# Shaping a minibinder against a DUF3144 protein

The surface covered by this binder was almost entirely helical. It included the target's N-terminal stretch, with a glutamate and a pair of histidines, and a long run toward the C-terminus where glutamines and charged residues lay among nonpolar side chains. The target was a DUF3144 domain-containing protein from Gammaproteobacteria.

Here was the target sequence: MSKTEAQQHHETMNRFIDLANEVKNEGVGTHVVSAALMTASAVYASYVAAGNEGGLNPSGIEKVVDAYRHQMEQIQEMKRAELQQKQQDQ

And here was the starting minibinder, 80 residues long: GPEGESSEEAAMRRKVERQAREYAKKLEAAAKDPSLSPEKREKARRYLKEYEEIKEKGNLQELFYLLLLMLYFIYVFLSD

Co-folded model of the target and the binder:
Amino acid sequence: MSKTEAQQHHETMNRFIDLANEVKNEGVGTHVVSAALMTASAVYASYVAAGNEGGLNPSGIEKVVDAYRHQMEQIQEMKRAELQQKQQDQ
Amino acid sequence: GPEGESSEEAAMRRKVERQAREYAKKLEAAAKDPSLSPEKREKARRYLKEYEEIKEKGNLQELFYLLLLMLYFIYVFLSD
């Protein structure tokens, strides 16, 4: 029962969301929490890409932004399908 | 019931799998691309192996998080 990277991705994402919710419950507004998550992702992307080909020069920034946009689109599509299912179930 | 939920989940799963298959094609090309670093080629092979396992036996959630991971790798590390 080896842990796949997909499973690690899902579990790690959930840990970040749990922490974000904890910070919100301590009184930090959702807009601040959302902004902090975006900033943390940008900072960590710099660490990951530092010193490799296509780092965070302007074209590297465009690649990261494009990847984020595609991820948002995939998540929104999944959410839209879930909402349609709930409306059909009443 | 289980048949109704399974049918609808199966439809969403097929959609996600089609999208993941397109990324898998890009990873196949990357795995054979001598202009990429050995590290990038090896990572492409690892994702392809994981994709083959998950498309056969994985549920919708596993496939979706693999899709997002493949997407990130392709756009951030493989694109020029």
């Amino acid at each position: 029962m080896s842990k796949t990277e997909a499973q690690q991705h899902h579990e790690t994402m959930n840990r970040f969301i749990d922490l974000a919710n904890e910070v919100k419950n301590e009184g930090v507004g959702t807009h601040v929490v959302s902004a902090a998550l975006m900033t943390a992702s940008a900072v960590y992307a710099s660490y990951v890409a530092a010193g490799n080909e296509g780092g965070l020069n302007p074209s590297g920034i465009e690649k990261v932004v494009d990847a984020y946009r595609h991820q948002m689109e995939q998540i929104q599509e999944m959410k839209r399908a879930e909402l349609q299912q709930k409306q059909q179930d009443q | 019931g289980p048949e109704g939920e399974s049918s609808e989940e199966a439809a969403m799963r097929r959609k996600v799998e089609r999208q993941a298959r397109e990324y898998a094609k890009k990873l196949e090309a990357a795995a054979k691309d001598p202009s990429l670093s050995p590290e990038k080629r090896e990572k492409a092979r690892r994702y392809l192996k994981e994709y083959e396992e998950i498309k056969e036996k994985g549920n919708l959630q596993e496939l979706f998080y693999l899709l997002l991971l493949m997407l990130y790798f392709i756009y951030v590390f493989l694109s020029d």

Every structure and outcome that follows was computed, and none was confirmed by experiment. Each variant was made from the best design so far, the incumbent, and compared with it. Mutations were always in the binder.

## The third helix and its tail

The first variant combined Q19I and L71F. In the binder's first helix, Q19 had hydrogen-bonded to target Q74, while in its third, L71 had rested against target A67, H70 and Q71. The pair scored far below the starting design. No reliable bound arrangement emerged, so we could only infer that losing the amide's hydrogen bond, fitting in a rigid ring, or both had done the harm.

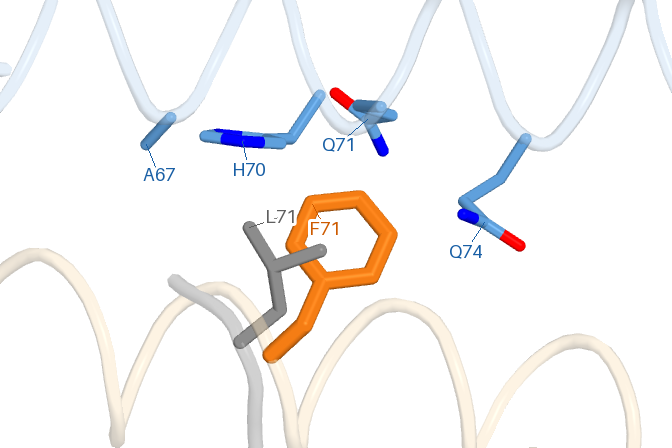
L71F near target A67, H70, Q71 and Q74, with the old side chain in gray, the new one in orange and target residues in blue. In every panel, a dashed line is a polar contact in that particular model; a bond that most other predictions lack is treated as absent in the text.

Next came L67F and L71Y, replacing the leucine against target Q74 and the one against target A67, H70 and Q71. These were predicted to be tolerated, with no real gain, and the incumbent stayed. F67 reached target H70 and Q74, and Y71 kept target A67 and H70, although binder Y75 lost some packing. Apparently there was room for rings here, with new contacts offsetting lost ones.

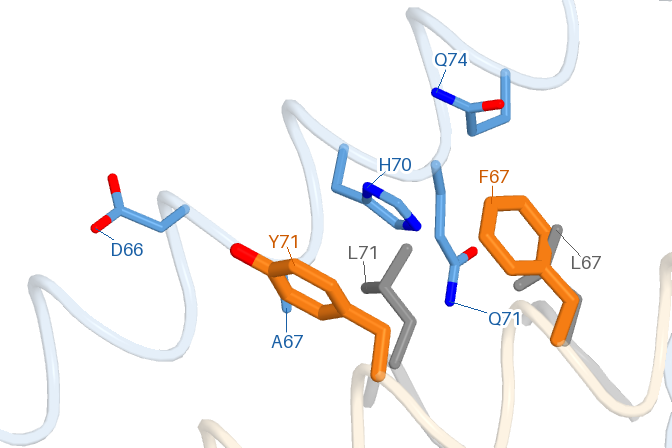
L71Y and L67F beside target D66, A67, H70, Q71 and Q74.

L66F and V76F enlarged side chains that had touched target A6 and V64, respectively. This variant came out behind in the prediction. F66 still met target A6, and F76 added target V48 and K63. However, binder Y65 and L68 no longer packed against target H9, and binder Q61 lost its hydrogen bond to target H10. The added bulk may have unsettled the helix near those histidines.

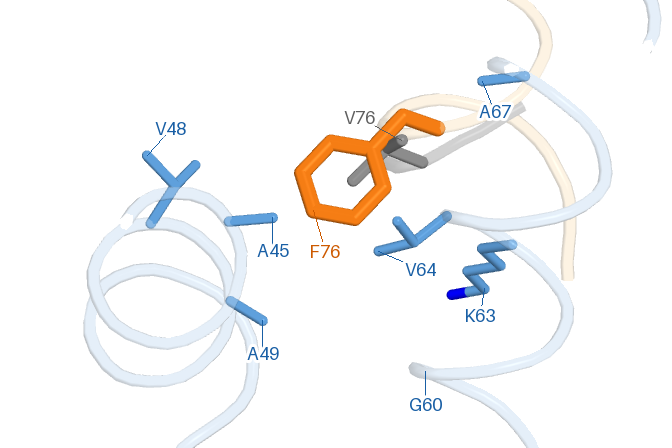
V76F among target A45, V48, A49, G60, K63, V64 and A67.

What about E62K, F64K, L68S and S79Q together? E62 had grazed target A6, F64 had covered target Q74, I75 and M78, and L68 had lain against target H9, Q71 and Q74. S79 had made a backbone hydrogen bond to target K63. Predicted affinity decreased sharply, and the binder could not be placed with confidence. Stripping away two central hydrophobic side chains was a likely cause, though neither was tested alone.

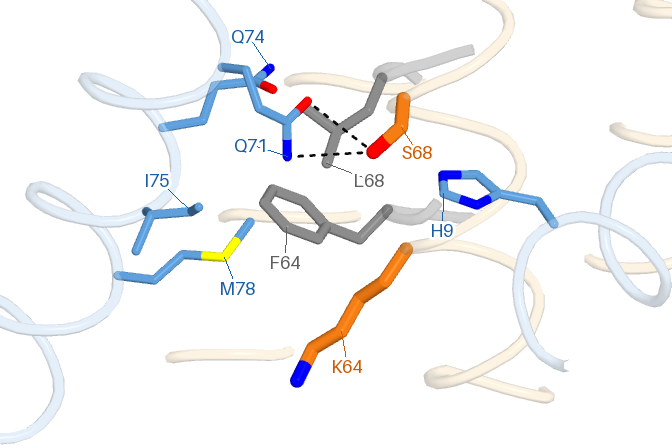
L68S and F64K with target H9, Q71, Q74, I75 and M78.

Q61S shortened a glutamine that had both packed against and hydrogen-bonded to target H10. Its companion, S79P, replaced the tail serine whose backbone had bonded to target K63. The variant scored above the incumbent, and both mutations were carried forward. S61 kept the hydrogen bond, while P79 only brushed target K63 and binder L78 took over the backbone bond. A smaller residue by the histidine or a stiffer tail could have explained the gain.

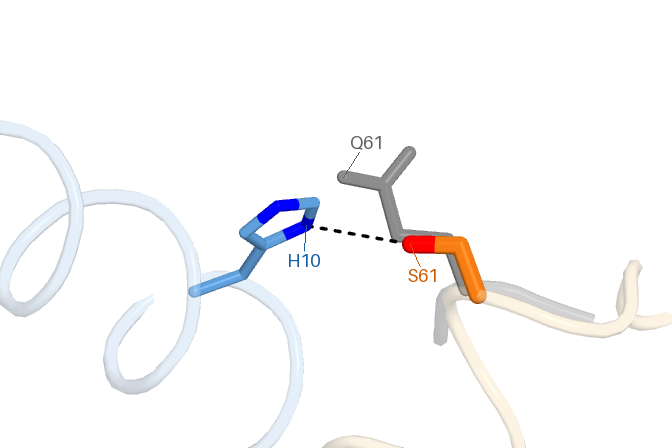
Q61S next to target H10.

Then came E9L, R46K, Y65L and L78N. E9 had had no consistent partner, and R46 had formed a salt bridge with target E5. Y65 had lain across target H9, H10 and M13, and L78 had held the backbone bond to target K63. The set was predicted to be very damaging. Without a trustworthy model of the complex, the loss could not be traced to any one contact.

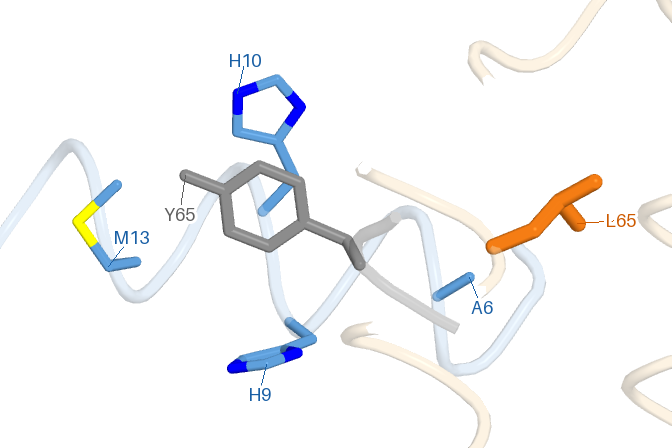
Y65L, laid onto the earlier design's pose, with target A6, H9, H10 and M13.

## The first helix and the neighboring contacts

The next variant carried K15V, Q19N, S61P and V76I. In the incumbent, K15 and Q19 had only skimmed target E77 and Q74, respectively. S61 had hydrogen-bonded to target H10, and V76 had touched target V64. Predicted affinity increased, and this became the incumbent.

V15 now packed against target E77, and N19 hydrogen-bonded to both target Q74 and E77. P61 leaned on target H10, I76 added target A67, and binder S7 reached target Q85 and D89. Shorter side chains may have let the first helix settle closer, but the credit belonged to the group.

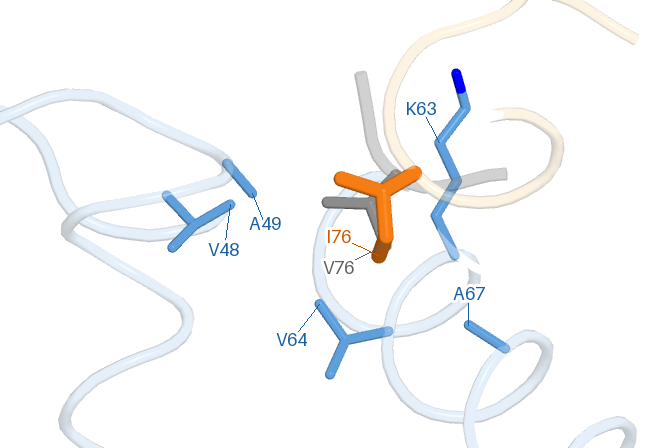
V76I among target V48, A49, K63, V64 and A67.

Y23L and L71R replaced a tyrosine at the fringe of target H70 and Q74 and the leucine over target A67, H70 and Q71. They came out far behind in the prediction. L23 made no lasting contact, and R71 hydrogen-bonded to target Q74 but gave up target A67 and Q71. Binder F64 also lost target I75. A charged group probably suited this spot less well than a nonpolar one.

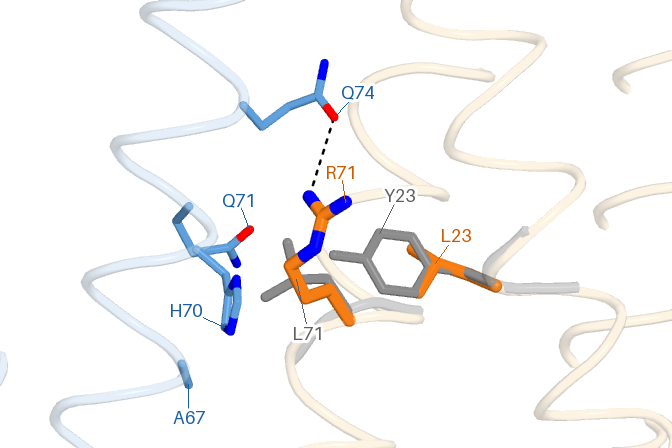
L71R and Y23L near target A67, H70, Q71 and Q74.

M12K altered a methionine lying on target M78 and E82, and Y65Q altered the tyrosine across target H9, H10 and M13. The result scored below the incumbent. Yet K12 kept the same partners, and Q65 hydrogen-bonded to target H9 while still touching H10 and M13. The contacts did not explain the decline.

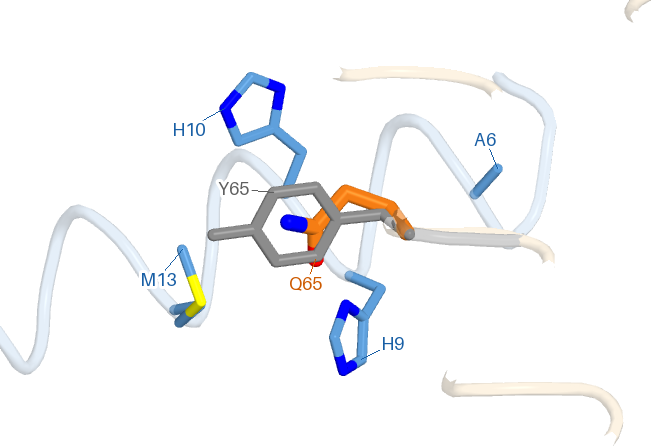
Y65Q beside target A6, H9, H10 and M13.

Y23I and I54Y changed two residues in light contact, the first with target H70 and Q74 and the second with target A6. The pair was predicted to be harmless but no better, and it was not kept. I23 had no stable partner, whereas Y54 packed against target T4 and hydrogen-bonded to it. This suggested that the ring at binder position 23 was dispensable, unless the new contact had compensated.

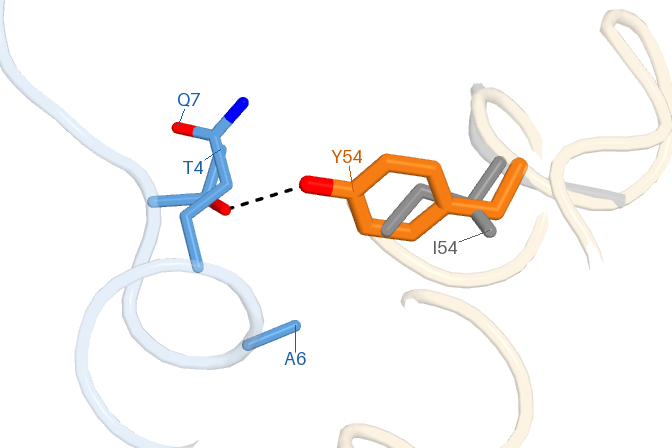
I54Y with target T4, A6 and Q7.

N19Y replaced the asparagine bridging target Q74 and E77, and L66E replaced a leucine that now just grazed target A6. Together they were predicted to be very harmful. Y19 touched both former partners but hydrogen-bonded only to target E77. E66 remained marginal, and binder Y47 and E50 lost their packing against target E5. The broken bridge, or a new negative charge near that glutamate, could have been responsible.

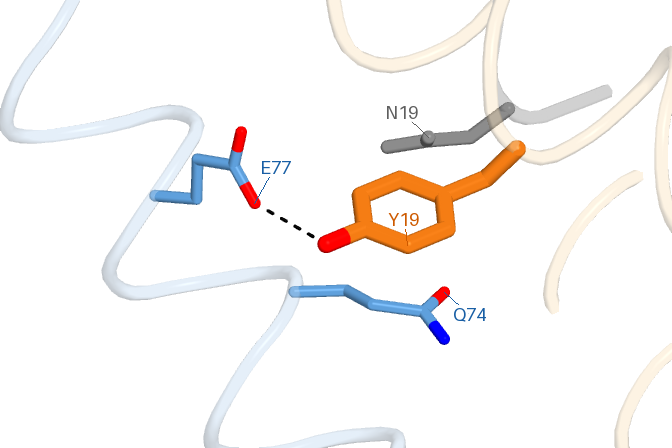
N19Y beside target Q74 and E77.

Histidines went in with V15H and Y23H, where the valine had rested on target E77 and the tyrosine had skimmed target H70 and Q74. Predicted affinity decreased greatly. H15 scarcely reached target A81, H23 found no steady partner, and binder R18 lost its salt bridge to target E77. With binder S7 also slipping off target Q85, the first helix seemed less well seated.

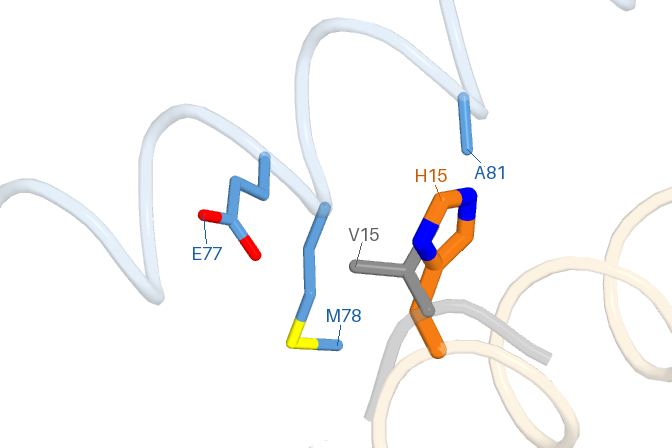
V15H near target E77, M78 and A81.

## The target's N-terminal patch and the surrounding helices

L69V shortened a leucine against target E5 and H9, while F77I removed a ring that had touched target V48. This variant scored far below the incumbent. V69 kept its partners and added target A6, but I77 lost steady contact, and binder E50 lost its hydrogen bonds to the backbone of target E5 and A6. Either site may have needed the reach of its original side chain.

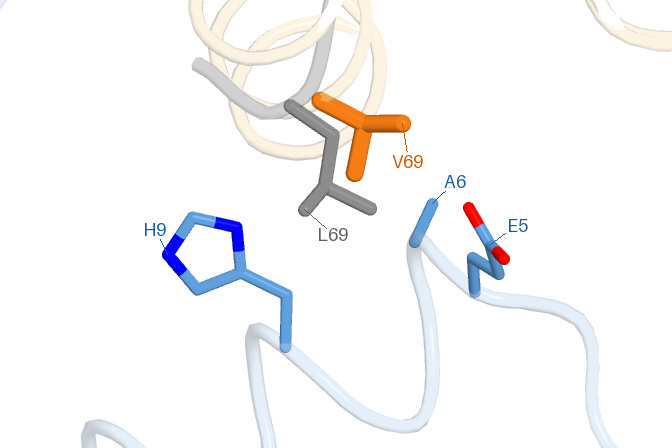
L69V with target E5, A6 and H9.

V15K restored the starting lysine in place of the valine on target E77. Alongside it, L71T put a small polar residue where leucine had covered target A67, H70 and Q71. The combination was predicted to be highly damaging. K15 moved to target A81, T71 lost target A67, and the salt bridge from binder R18 to target E77 vanished again. Both variants replacing V15 had lost that bridge, hinting that a compact residue there helped preserve it.

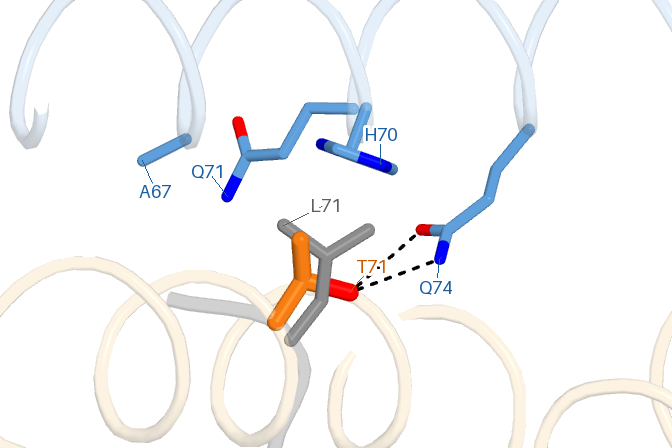
L71T beside target A67, H70, Q71 and Q74.

Another variant brought together Y47R, E50G, L66M and L67A. In the second helix, Y47 had hydrogen-bonded to target E5, and E50 had touched target T4 and bonded to the backbone of target E5 and A6. L66 had brushed target A6, and L67 had lain on target Q74. It came out far behind in the prediction, with no dependable placement of the binder. A carboxylate can cap the exposed backbone at the start of a helix, and glycine has no side chain to do so, which offered one possible reason among several.

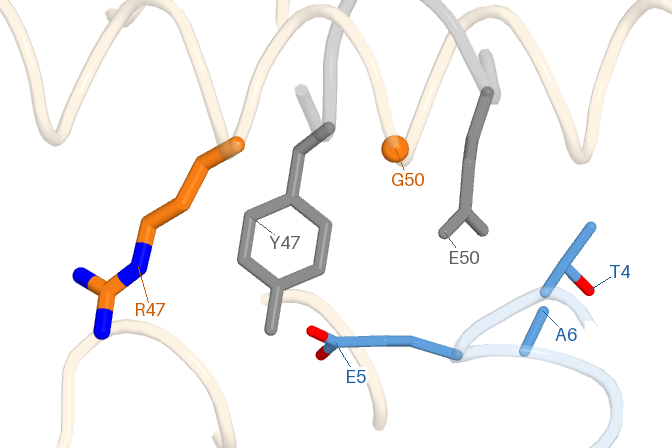
E50G and Y47R, laid onto the earlier design's pose, with target T4, E5 and A6.

E62L and Y65S changed neighboring turns of the third helix. E62 had hardly touched target A6 and Q7, while Y65 had covered target H9, H10 and M13. The pair was predicted to be advantageous and gave us a new incumbent. L62 packed against target Q7 and H10, and S65 sat against target A6, H9 and H10, hydrogen-bonding to H9. The small serine may have allowed a closer fit while leucine supplied nonpolar surface, although their effects were not separated.

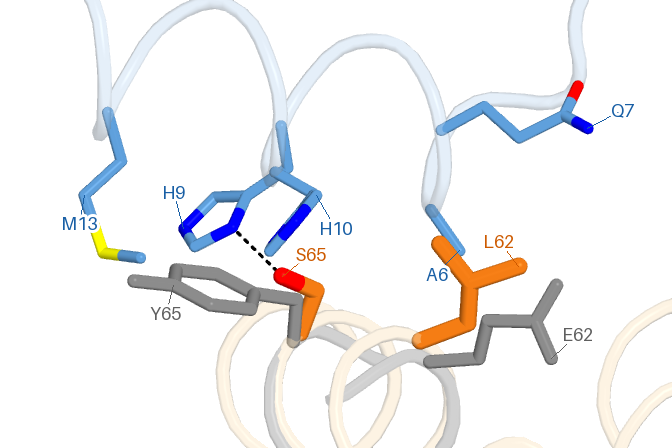
Y65S and E62L among target A6, Q7, H9, H10 and M13.

E8V removed a glutamate that had lain along target E82, Q85 and K86, close to the like charge of target D89. L71I reshaped the leucine on target A67, H70 and Q71. Predicted affinity was essentially unchanged, so the incumbent stayed. V8 kept the packing, I71 traded target A67 for Q74, and binder A11 lost target A81. Any relief of charge repulsion was presumably small or offset.

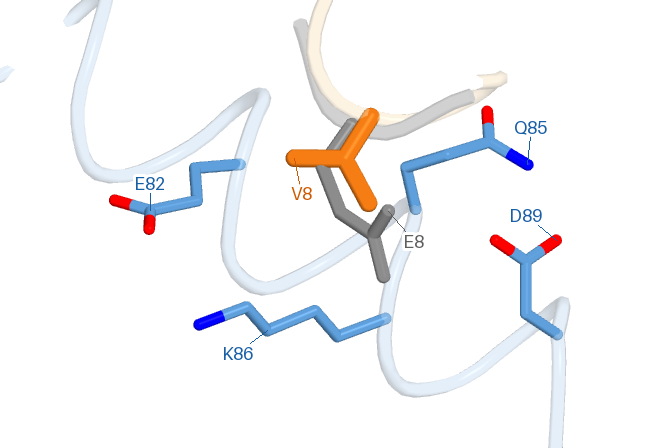
E8V near target E82, Q85, K86 and D89.

E8F, E50Q, S65Y and L78N were spread across the interface. E8 had touched target E82, Q85 and K86, and E50 had bonded to the backbone of target E5 and A6. S65 had nestled against target A6, H9 and H10, and L78 had grazed target K63. The variant scored far below the incumbent.

F8 lost target Q85, and Q50 kept only target T4. Y65 reached target M13 and the backbone of N78 bonded to target K63, but binder L62 lost target H10. Plausibly, the backbone bonds at position 50 were missed, or the returning ring displaced its leucine neighbor.

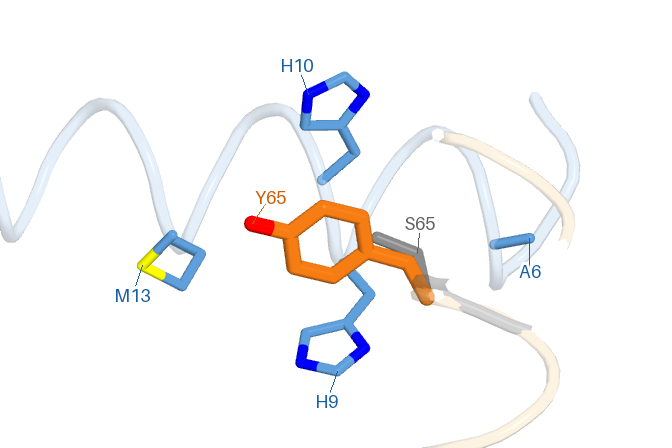
S65Y beside target A6, H9, H10 and M13.

## The interface as a whole

The best design was the incumbent established by E62L and Y65S. It also carried K15V, Q19N, Q61P, V76I and S79P relative to the start. It scored far above the starting design, and its interface was predicted with confidence.

Its sequence was: GPEGESSEEAAMRRVVERNAREYAKKLEAAAKDPSLSPEKREKARRYLKEYEEIKEKGNLPLLFSLLLLMLYFIYIFLPD

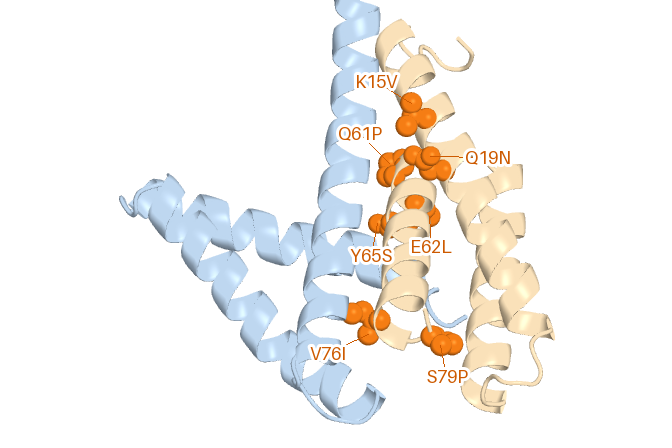
The whole final complex, with the target in pale blue, the binder in pale orange and side chains that differ from the start as orange spheres.

So what did this target want from a binder? Mutations always came in groups, so the preferences at single positions remained inferences. The predictions favored a largely hydrophobic third helix, with F64 on target I75 and M78, L68 and L69 around target H9, I76 on target V64 and A67, and F77 on target V48. Binder position 71 accepted leucine, isoleucine or tyrosine. Near target H9 and H10, the favored pairing was leucine at binder position 62 with a small serine at 65.

Polar contacts flanked that core. In the first helix, the predictions favored compact V15 and the short amide of N19 facing target E77 and Q74, with R18 supplying a salt bridge. In the second, they favored keeping Y47 on target E5 and the carboxylate of E50 on the backbone of target E5 and A6.

The predictions went against variants with charged or small polar residues at binder positions 64, 68 or 71, larger residues at 15 or 19, or phenylalanine at 76. They also went against every variant that cost E50 its hydrogen bonds to the target's backbone.